Interviewer: This site mixes exposed hydrophobic side chains with charged ones and glycine-rich loops. A binder has to cover the greasy patches without stranding polar groups away from water. Our target is a CIA30 family protein from Bacteroidota, possibly just one domain of it.

Target sequence: MQLIEFNSGKKDGEWEVVNDVVMGGRSNGRFSISPDRFAVFSGEVSLENNGGFSLVRCRFDPIAIGDYQQVSIRLRGDGKRYQFRVKSDHEDKHAYIHYFPTDGNWETVHLRLADLYPTYKGKKLEMPNFPGKMLAEVGFLIGNGRAESFCLKLEEVVLK

Starting minibinder, 63 residues: DDEDFEELLEMAETEEEKKLAKKLYKIYKKYKKENPGKSKKKIKEVYDLMSDVYFENLESYLN

Modelled complex:
Amino acid sequence: MQLIEFNSGKKDGEWEVVNDVVMGGRSNGRFSISPDRFAVFSGEVSLENNGGFSLVRCRFDPIAIGDYQQVSIRLRGDGKRYQFRVKSDHEDKHAYIHYFPTDGNWETVHLRLADLYPTYKGKKLEMPNFPGKMLAEVGFLIGNGRAESFCLKLEEVVLK
Amino acid sequence: DDEDFEELLEMAETEEEKKLAKKLYKIYKKYKKENPGKSKKKIKEVYDLMSDVYFENLESYLN
Repeated sequence: MQLIEFNSGKKDGEWEVVNDVVMGGRSNGRFSISPDRFAVFSGEVSLENNGGFSLVRCRFDPIAIGDYQQVSIRLRGDGKRYQFRVKSDHEDKHAYIHYFPTDGNWETVHLRLADLYPTYKGKKLEMPNFPGKMLAEVGFLIGNGRAESFCLKLEEVVLK
Repeated sequence: DDEDFEELLEMAETEEEKKLAKKLYKIYKKYKKENPGKSKKKIKEVYDLMSDVYFENLESYLN
């Protein structure tokens, strides 16, 4: 199942960049979609004024995904570590996450849905990993505790 | 709100984590009070995300 496909010209839900500026930070992540190519999540992470992250997230009407076991993401990073995030309901307090490294090449990152672990306020919760039944939000976060430029190119997100 | 802060303190395992939790809550309350025209839901989302980043990167925020 093609969850997200940037090179098709179709809109795949409500994309929003969330920067730490809302609480006085100075990070300036941005997100742009080029039809027939890929999306770019890029900018600067700053630790100034108690900041230190940028997030881009896509919210959509809940999708039943119980027939799928993994997510595959076609991407090109920059040698930095990113976090993949999902929610079954975008009103949930916790997210299910997995970190992935990048090396600057186009690659496909494979994450088992059952390996996404629940996190709330920086702590892994003592509850089951992502149940893999409903999906309403996906996102990508950079926040490695340092000031850095970043550029993550995204082509597609596929459930298998 | 105060419920989210109490949850974060309860989850904190060290005095360093408690210190960061208190620091974040103080910042959150300040911005919420000083920016009444901004969405409370958005400020809360950023507070939760900053909590994630702080606790994942403790050394960067303790010094």

How do the two meet?

Designer: Every structure and binding effect here is a computational prediction, not a measurement. The binder's third helix lies across the target's Val22, Met23 and Phe53, its second touches Met23 and Asn50, and its first reaches the target loop from Tyr120 to Lys123.

Interviewer: The first trial is K38A+L49I, in a loop and the third helix. What happens?

Designer: Predicted binding is essentially unchanged, so the starting design remains the current lead. The binder's Lys38 only grazes target Val22, and alanine makes no lasting contact. Ile49 keeps leucine's contact with target Phe53 but loses Leu55. Binder Glu7 also loses its salt bridge to Lys93, at no evident net cost.

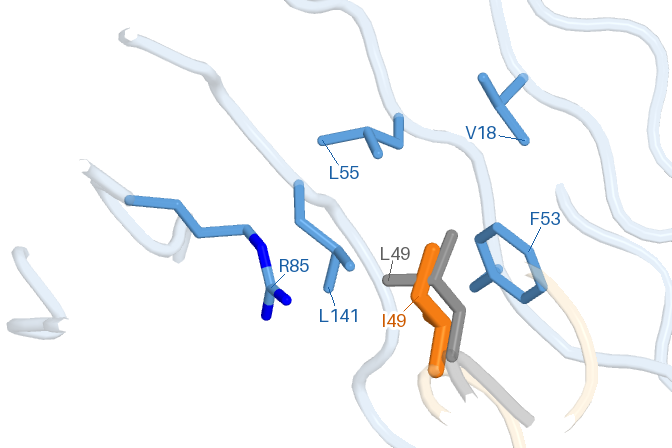
L49I beside target Phe53 and Leu55, with the old side chain gray, the new one orange and target residues blue. These views use one predicted model apiece and draw its polar contacts as dashes; some don't hold up in repeat predictions, and the text doesn't count them.

Interviewer: What about A12W, in the loop after the first helix?

Designer: It scores above the start and becomes the current lead. Ala12 has no consistent partner, whereas tryptophan lies against target Gly122 and Lys123. Glycine leaves backbone exposed and lysine has a long hydrocarbon stem, both plausible resting places for a flat ring. Binder Met11 gains a backbone hydrogen bond to Lys123, although it and Glu7 lose touch with target Tyr120.

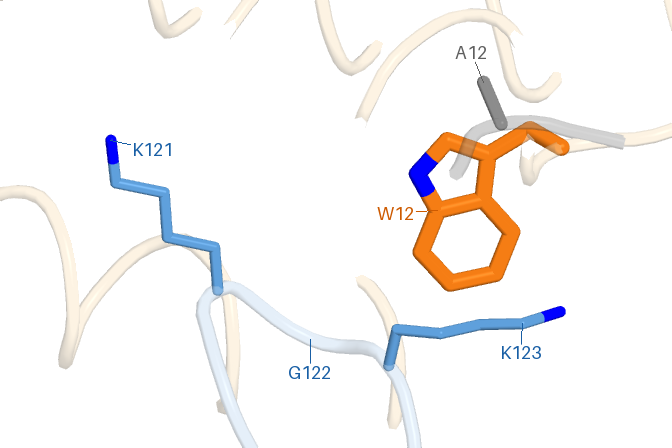
A12W with target Lys121, Gly122 and Lys123.

Interviewer: And S51A, in the third helix?

Designer: The variant scores level with the current lead and is not kept. Serine and alanine both rest against target Lys121, so the hydroxyl appears to add little.

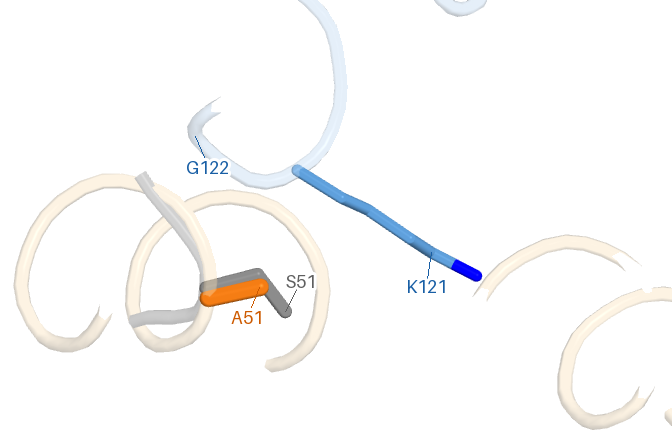
S51A with target Lys121 and Gly122.

Interviewer: Y31F removes a hydroxyl from the second helix. Does that matter?

Designer: Predicted binding is about the same, and Tyr31 stays. Tyrosine covers target Met23 and Gly24, while phenylalanine covers Val22 and Met23. The ring against methionine is common to both and is probably the useful part.

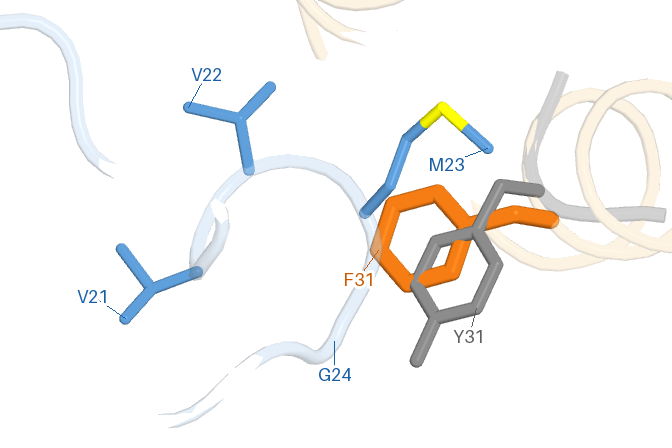
Y31F with target Val22, Met23 and Gly24.

Interviewer: How does Y31D+E45Q fare, spanning the second and third helices?

Designer: It scores far below the current lead and is dropped. No reliable bound arrangement emerges, so I can only describe what is removed: the binder's ring against target Met23 and Gly24, and the charge of Glu45, which pairs with target Arg57 beside Val18. Aspartate seems a poor cover for methionine, but this trial cannot separate the two substitutions.

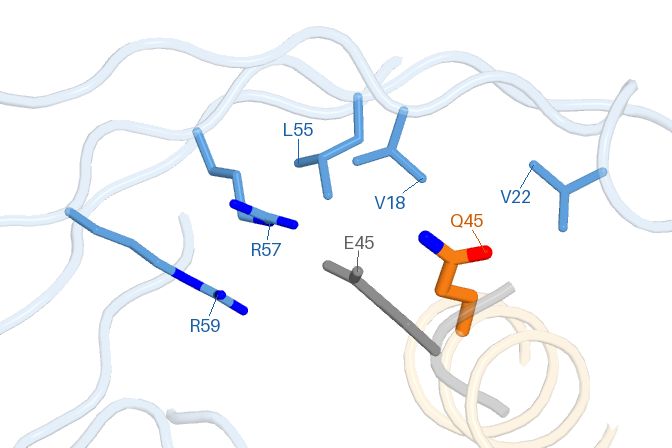
E45Q, laid onto the earlier design's pose, with target Val18, Arg57 and Arg59.

Interviewer: Next is I43L+L49V, both in the third helix.

Designer: Predicted binding is improved, and both substitutions enter the current lead. Ile43 touches target Val22, and leucine reaches Met23 as well. Position 49 keeps target Phe53, with valine trading Leu55 and Arg85 for Leu141. Binder Met50 and Glu56 also pick up target Asp20 and Arg81, respectively. The helix may sit better on the hydrophobic patch, though neither substitution can take the credit alone.

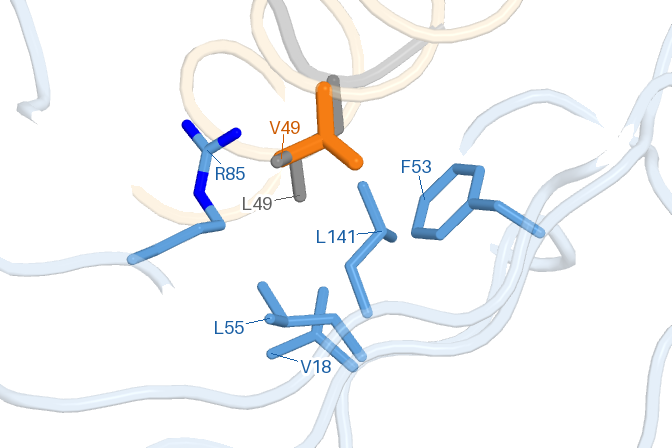
L49V with target Phe53, Leu55, Arg85 and Leu141.

Interviewer: What does Y47M do, on the same helix?

Designer: It scores below the current lead, so Tyr47 is retained. The tyrosine lies against target Lys121, while methionine gives that up and only brushes Met23. A broad, rigid ring presumably supports the lysine's stem better than a flexible chain does.

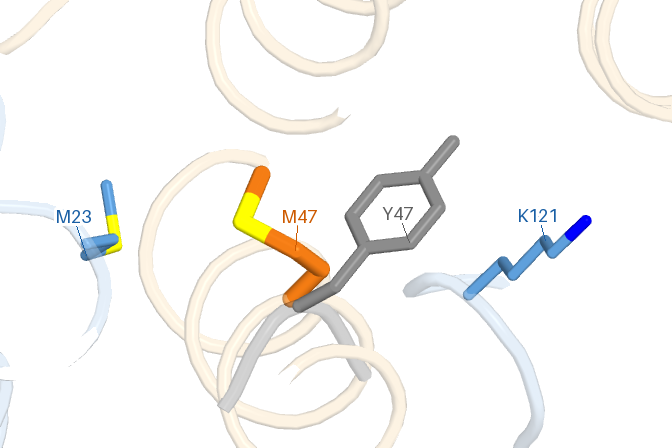
Y47M with target Met23 and Lys121.

Interviewer: And E56G, at the end of that helix?

Designer: Predicted binding is sharply reduced, and the substitution is discarded. The binder's Glu56 rests on target Tyr99 and Arg81 and forms a salt bridge with the arginine. Glycine holds neither, and distant contacts go too, including binder Lys23's hydrogen bond to target Asn50. Lost packing, lost charge or a helix loosened by glycine could each contribute.

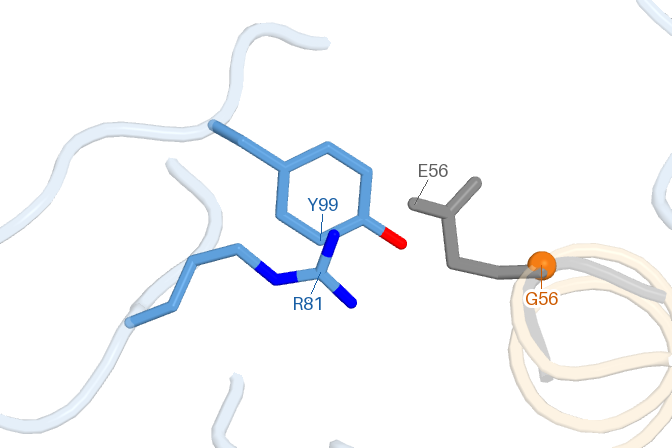
E56G with target Arg81 and Tyr99.

Interviewer: What comes of Y61F, in the binder's tail?

Designer: There is no real change in predicted binding, and Tyr61 stays. Tyrosine hydrogen-bonds to the backbone of target Gly51. Phenylalanine cannot, but settles against Leu47 and Gly145, while binder Tyr54 picks up a bond to Gly51. Those gains may offset the loss.

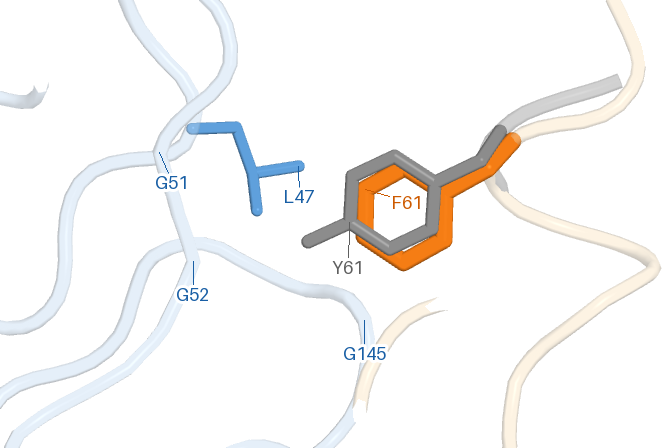
Y61F with target Leu47, Gly51 and Gly145.

Interviewer: Back in the second helix, how about Y28M?

Designer: It scores about even with the current lead and is set aside. Methionine packs against target Met23, which Tyr28 hardly reaches. However, binder Leu8 loses target Lys121, Leu43 loses Val22, and Asp4 loses its salt bridge to Lys93. A closer local contact need not improve the whole interface.

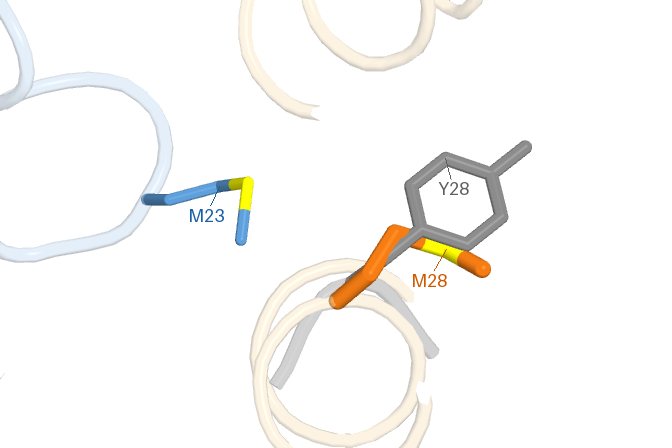
Y28M with target Met23.

Interviewer: E45M+E56N removes two negative charges from the third helix. What is the result?

Designer: Predicted binding is roughly unchanged, so both glutamates remain. Met45 gives up salt bridges to target Arg57 and Arg59, keeping Val18 and adding Leu55. Asn56 loses Arg81 but still rests on Tyr99. Exposed salt bridges often gain little over contact with water, though new packing could be compensating here. This suggests glycine's trouble at 56 lies more in lost packing or helix stability than in charge.

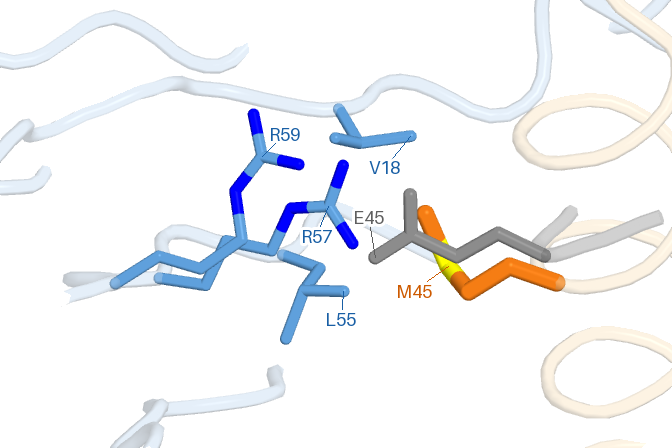
E45M with target Val18, Leu55, Arg57 and Arg59.

Interviewer: And Y54D, also in the third helix?

Designer: That scores far below the current lead, and Tyr54 is kept. The binder's tyrosine lies against target Asn50 and hydrogen-bonds to its backbone. With aspartate, no dependable complex is predicted, so there are no new contacts to read. A short, charged side chain probably cannot replace the ring's coverage, and aspartate is also a poor helix former.

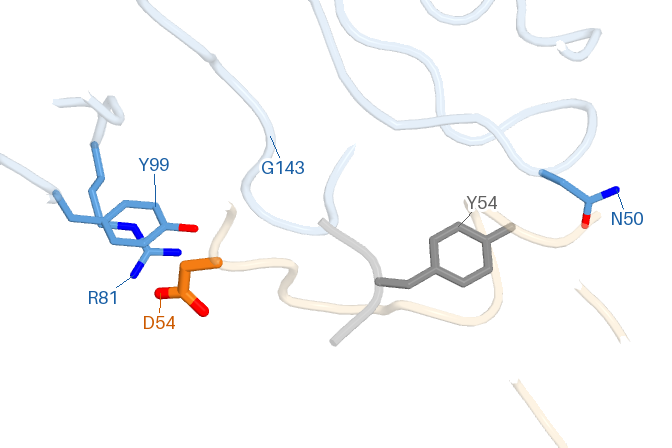
Y54D, laid onto the earlier design's pose, with target Asn50, Arg81 and Tyr99.

Interviewer: What happens with L8W, in the first helix?

Designer: Predicted binding is improved, making this the current lead. Leucine simply touches target Lys121, whereas tryptophan also hydrogen-bonds to its backbone. Binder Tyr47 and Asp52 gain hydrogen bonds to that same residue, though Glu56 packs less against target Arg81. Tryptophan offers a broad face and a hydrogen-bond donor together, which seems to suit this exposed loop.

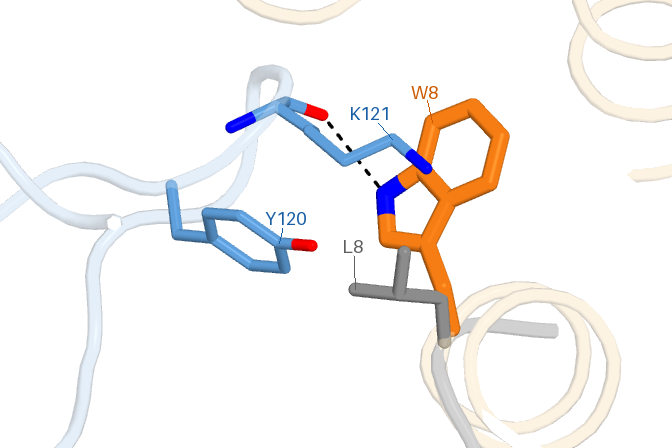
L8W with target Tyr120 and Lys121.

Interviewer: How does E45A do on its own?

Designer: It scores on a par with the current lead and is not adopted. Alanine abandons the salt bridges to target Arg57 and Arg59 and the contact with Val18, only skimming Arg57. It also removes a negative charge near target Glu137, which may compensate. Since position 45 tolerates this, Y31D becomes the likelier cause of the earlier paired loss, although it is never tried alone.

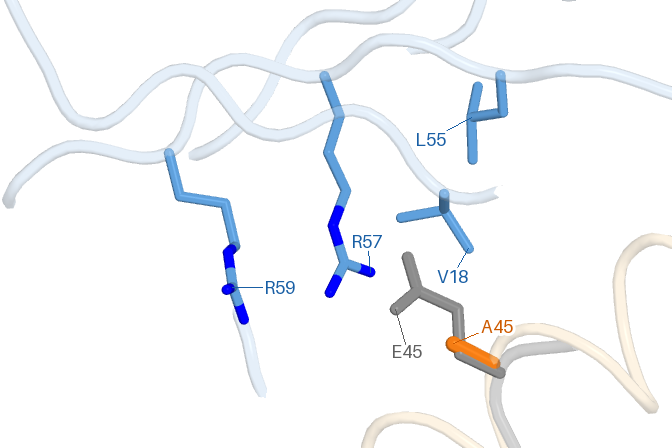
E45A with target Val18, Arg57 and Arg59.

Interviewer: What about Y54H?

Designer: Predicted binding holds steady, and the current lead stands. Like tyrosine, histidine lies against target Asn50 and hydrogen-bonds to its backbone. Set beside the aspartate result, this suggests the position wants a ring that can donate a hydrogen bond.

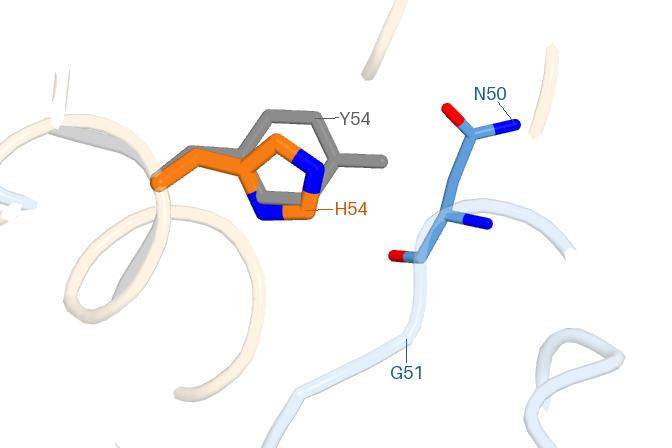
Y54H with target Asn50 and Gly51.

Interviewer: And W8E+M11S, both in the first helix?

Designer: The pair scores below the current lead and is not carried forward. Glu8 forms a salt bridge with target Lys121 in place of tryptophan's packing and backbone bond. Ser11 scarcely reaches target Lys123, which methionine both rests against and binds through its backbone. Binder Trp12 also loses target Gly122. The cost cannot be divided between the substitutions, but the new charge pair evidently does not make up for what is lost.

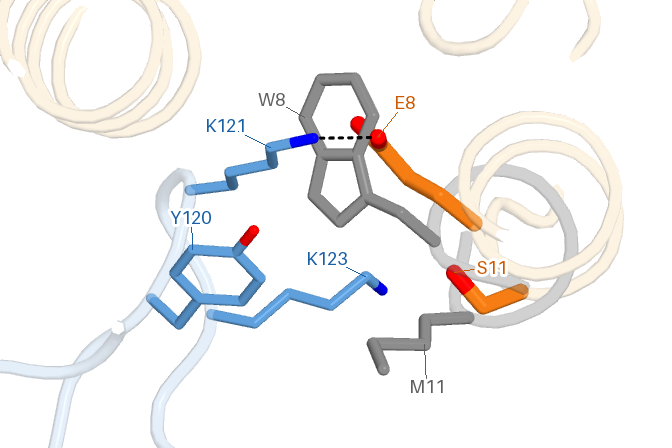
W8E+M11S with target Tyr120, Lys121 and Lys123.

Interviewer: Which design comes out best overall?

Designer: The one carrying L8W+A12W+I43L+L49V. It scores far above the start, and its interface is predicted with confidence.

Final sequence: DDEDFEEWLEMWETEEEKKLAKKLYKIYKKYKKENPGKSKKKLKEVYDVMSDVYFENLESYLN

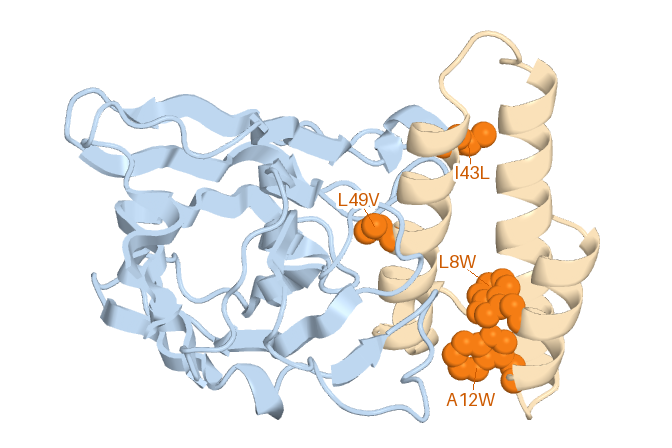
The whole final complex, with the target pale blue, the binder pale orange and side chains that differ from the start as orange spheres.

Interviewer: So what does this target want from a binder?

Designer: The predictions favor large side chains around the target's Lys121 to Lys123 loop: tryptophans at binder positions 8 and 12 and tyrosine at 47, with Met11 alongside and Asp52 bonding to the loop's backbone. Over target Val22, Met23 and Phe53, they favor a hydrophobic face made of Leu43, Val46, Val49 and Met50, with an aromatic ring at 31. Binder position 54 appears to need a hydrogen-bonding ring against target Asn50, and 56 a side chain that reaches target Tyr99.

Positions 28, 45, 51 and 61 tolerate some change, and the salt bridges from 45 and 56 look dispensable. The predictions argue against aspartate at 54 and probably at 31, glycine at 56, methionine at 47, and trading the first helix's bulky side chains for smaller polar ones, even when that creates a salt bridge.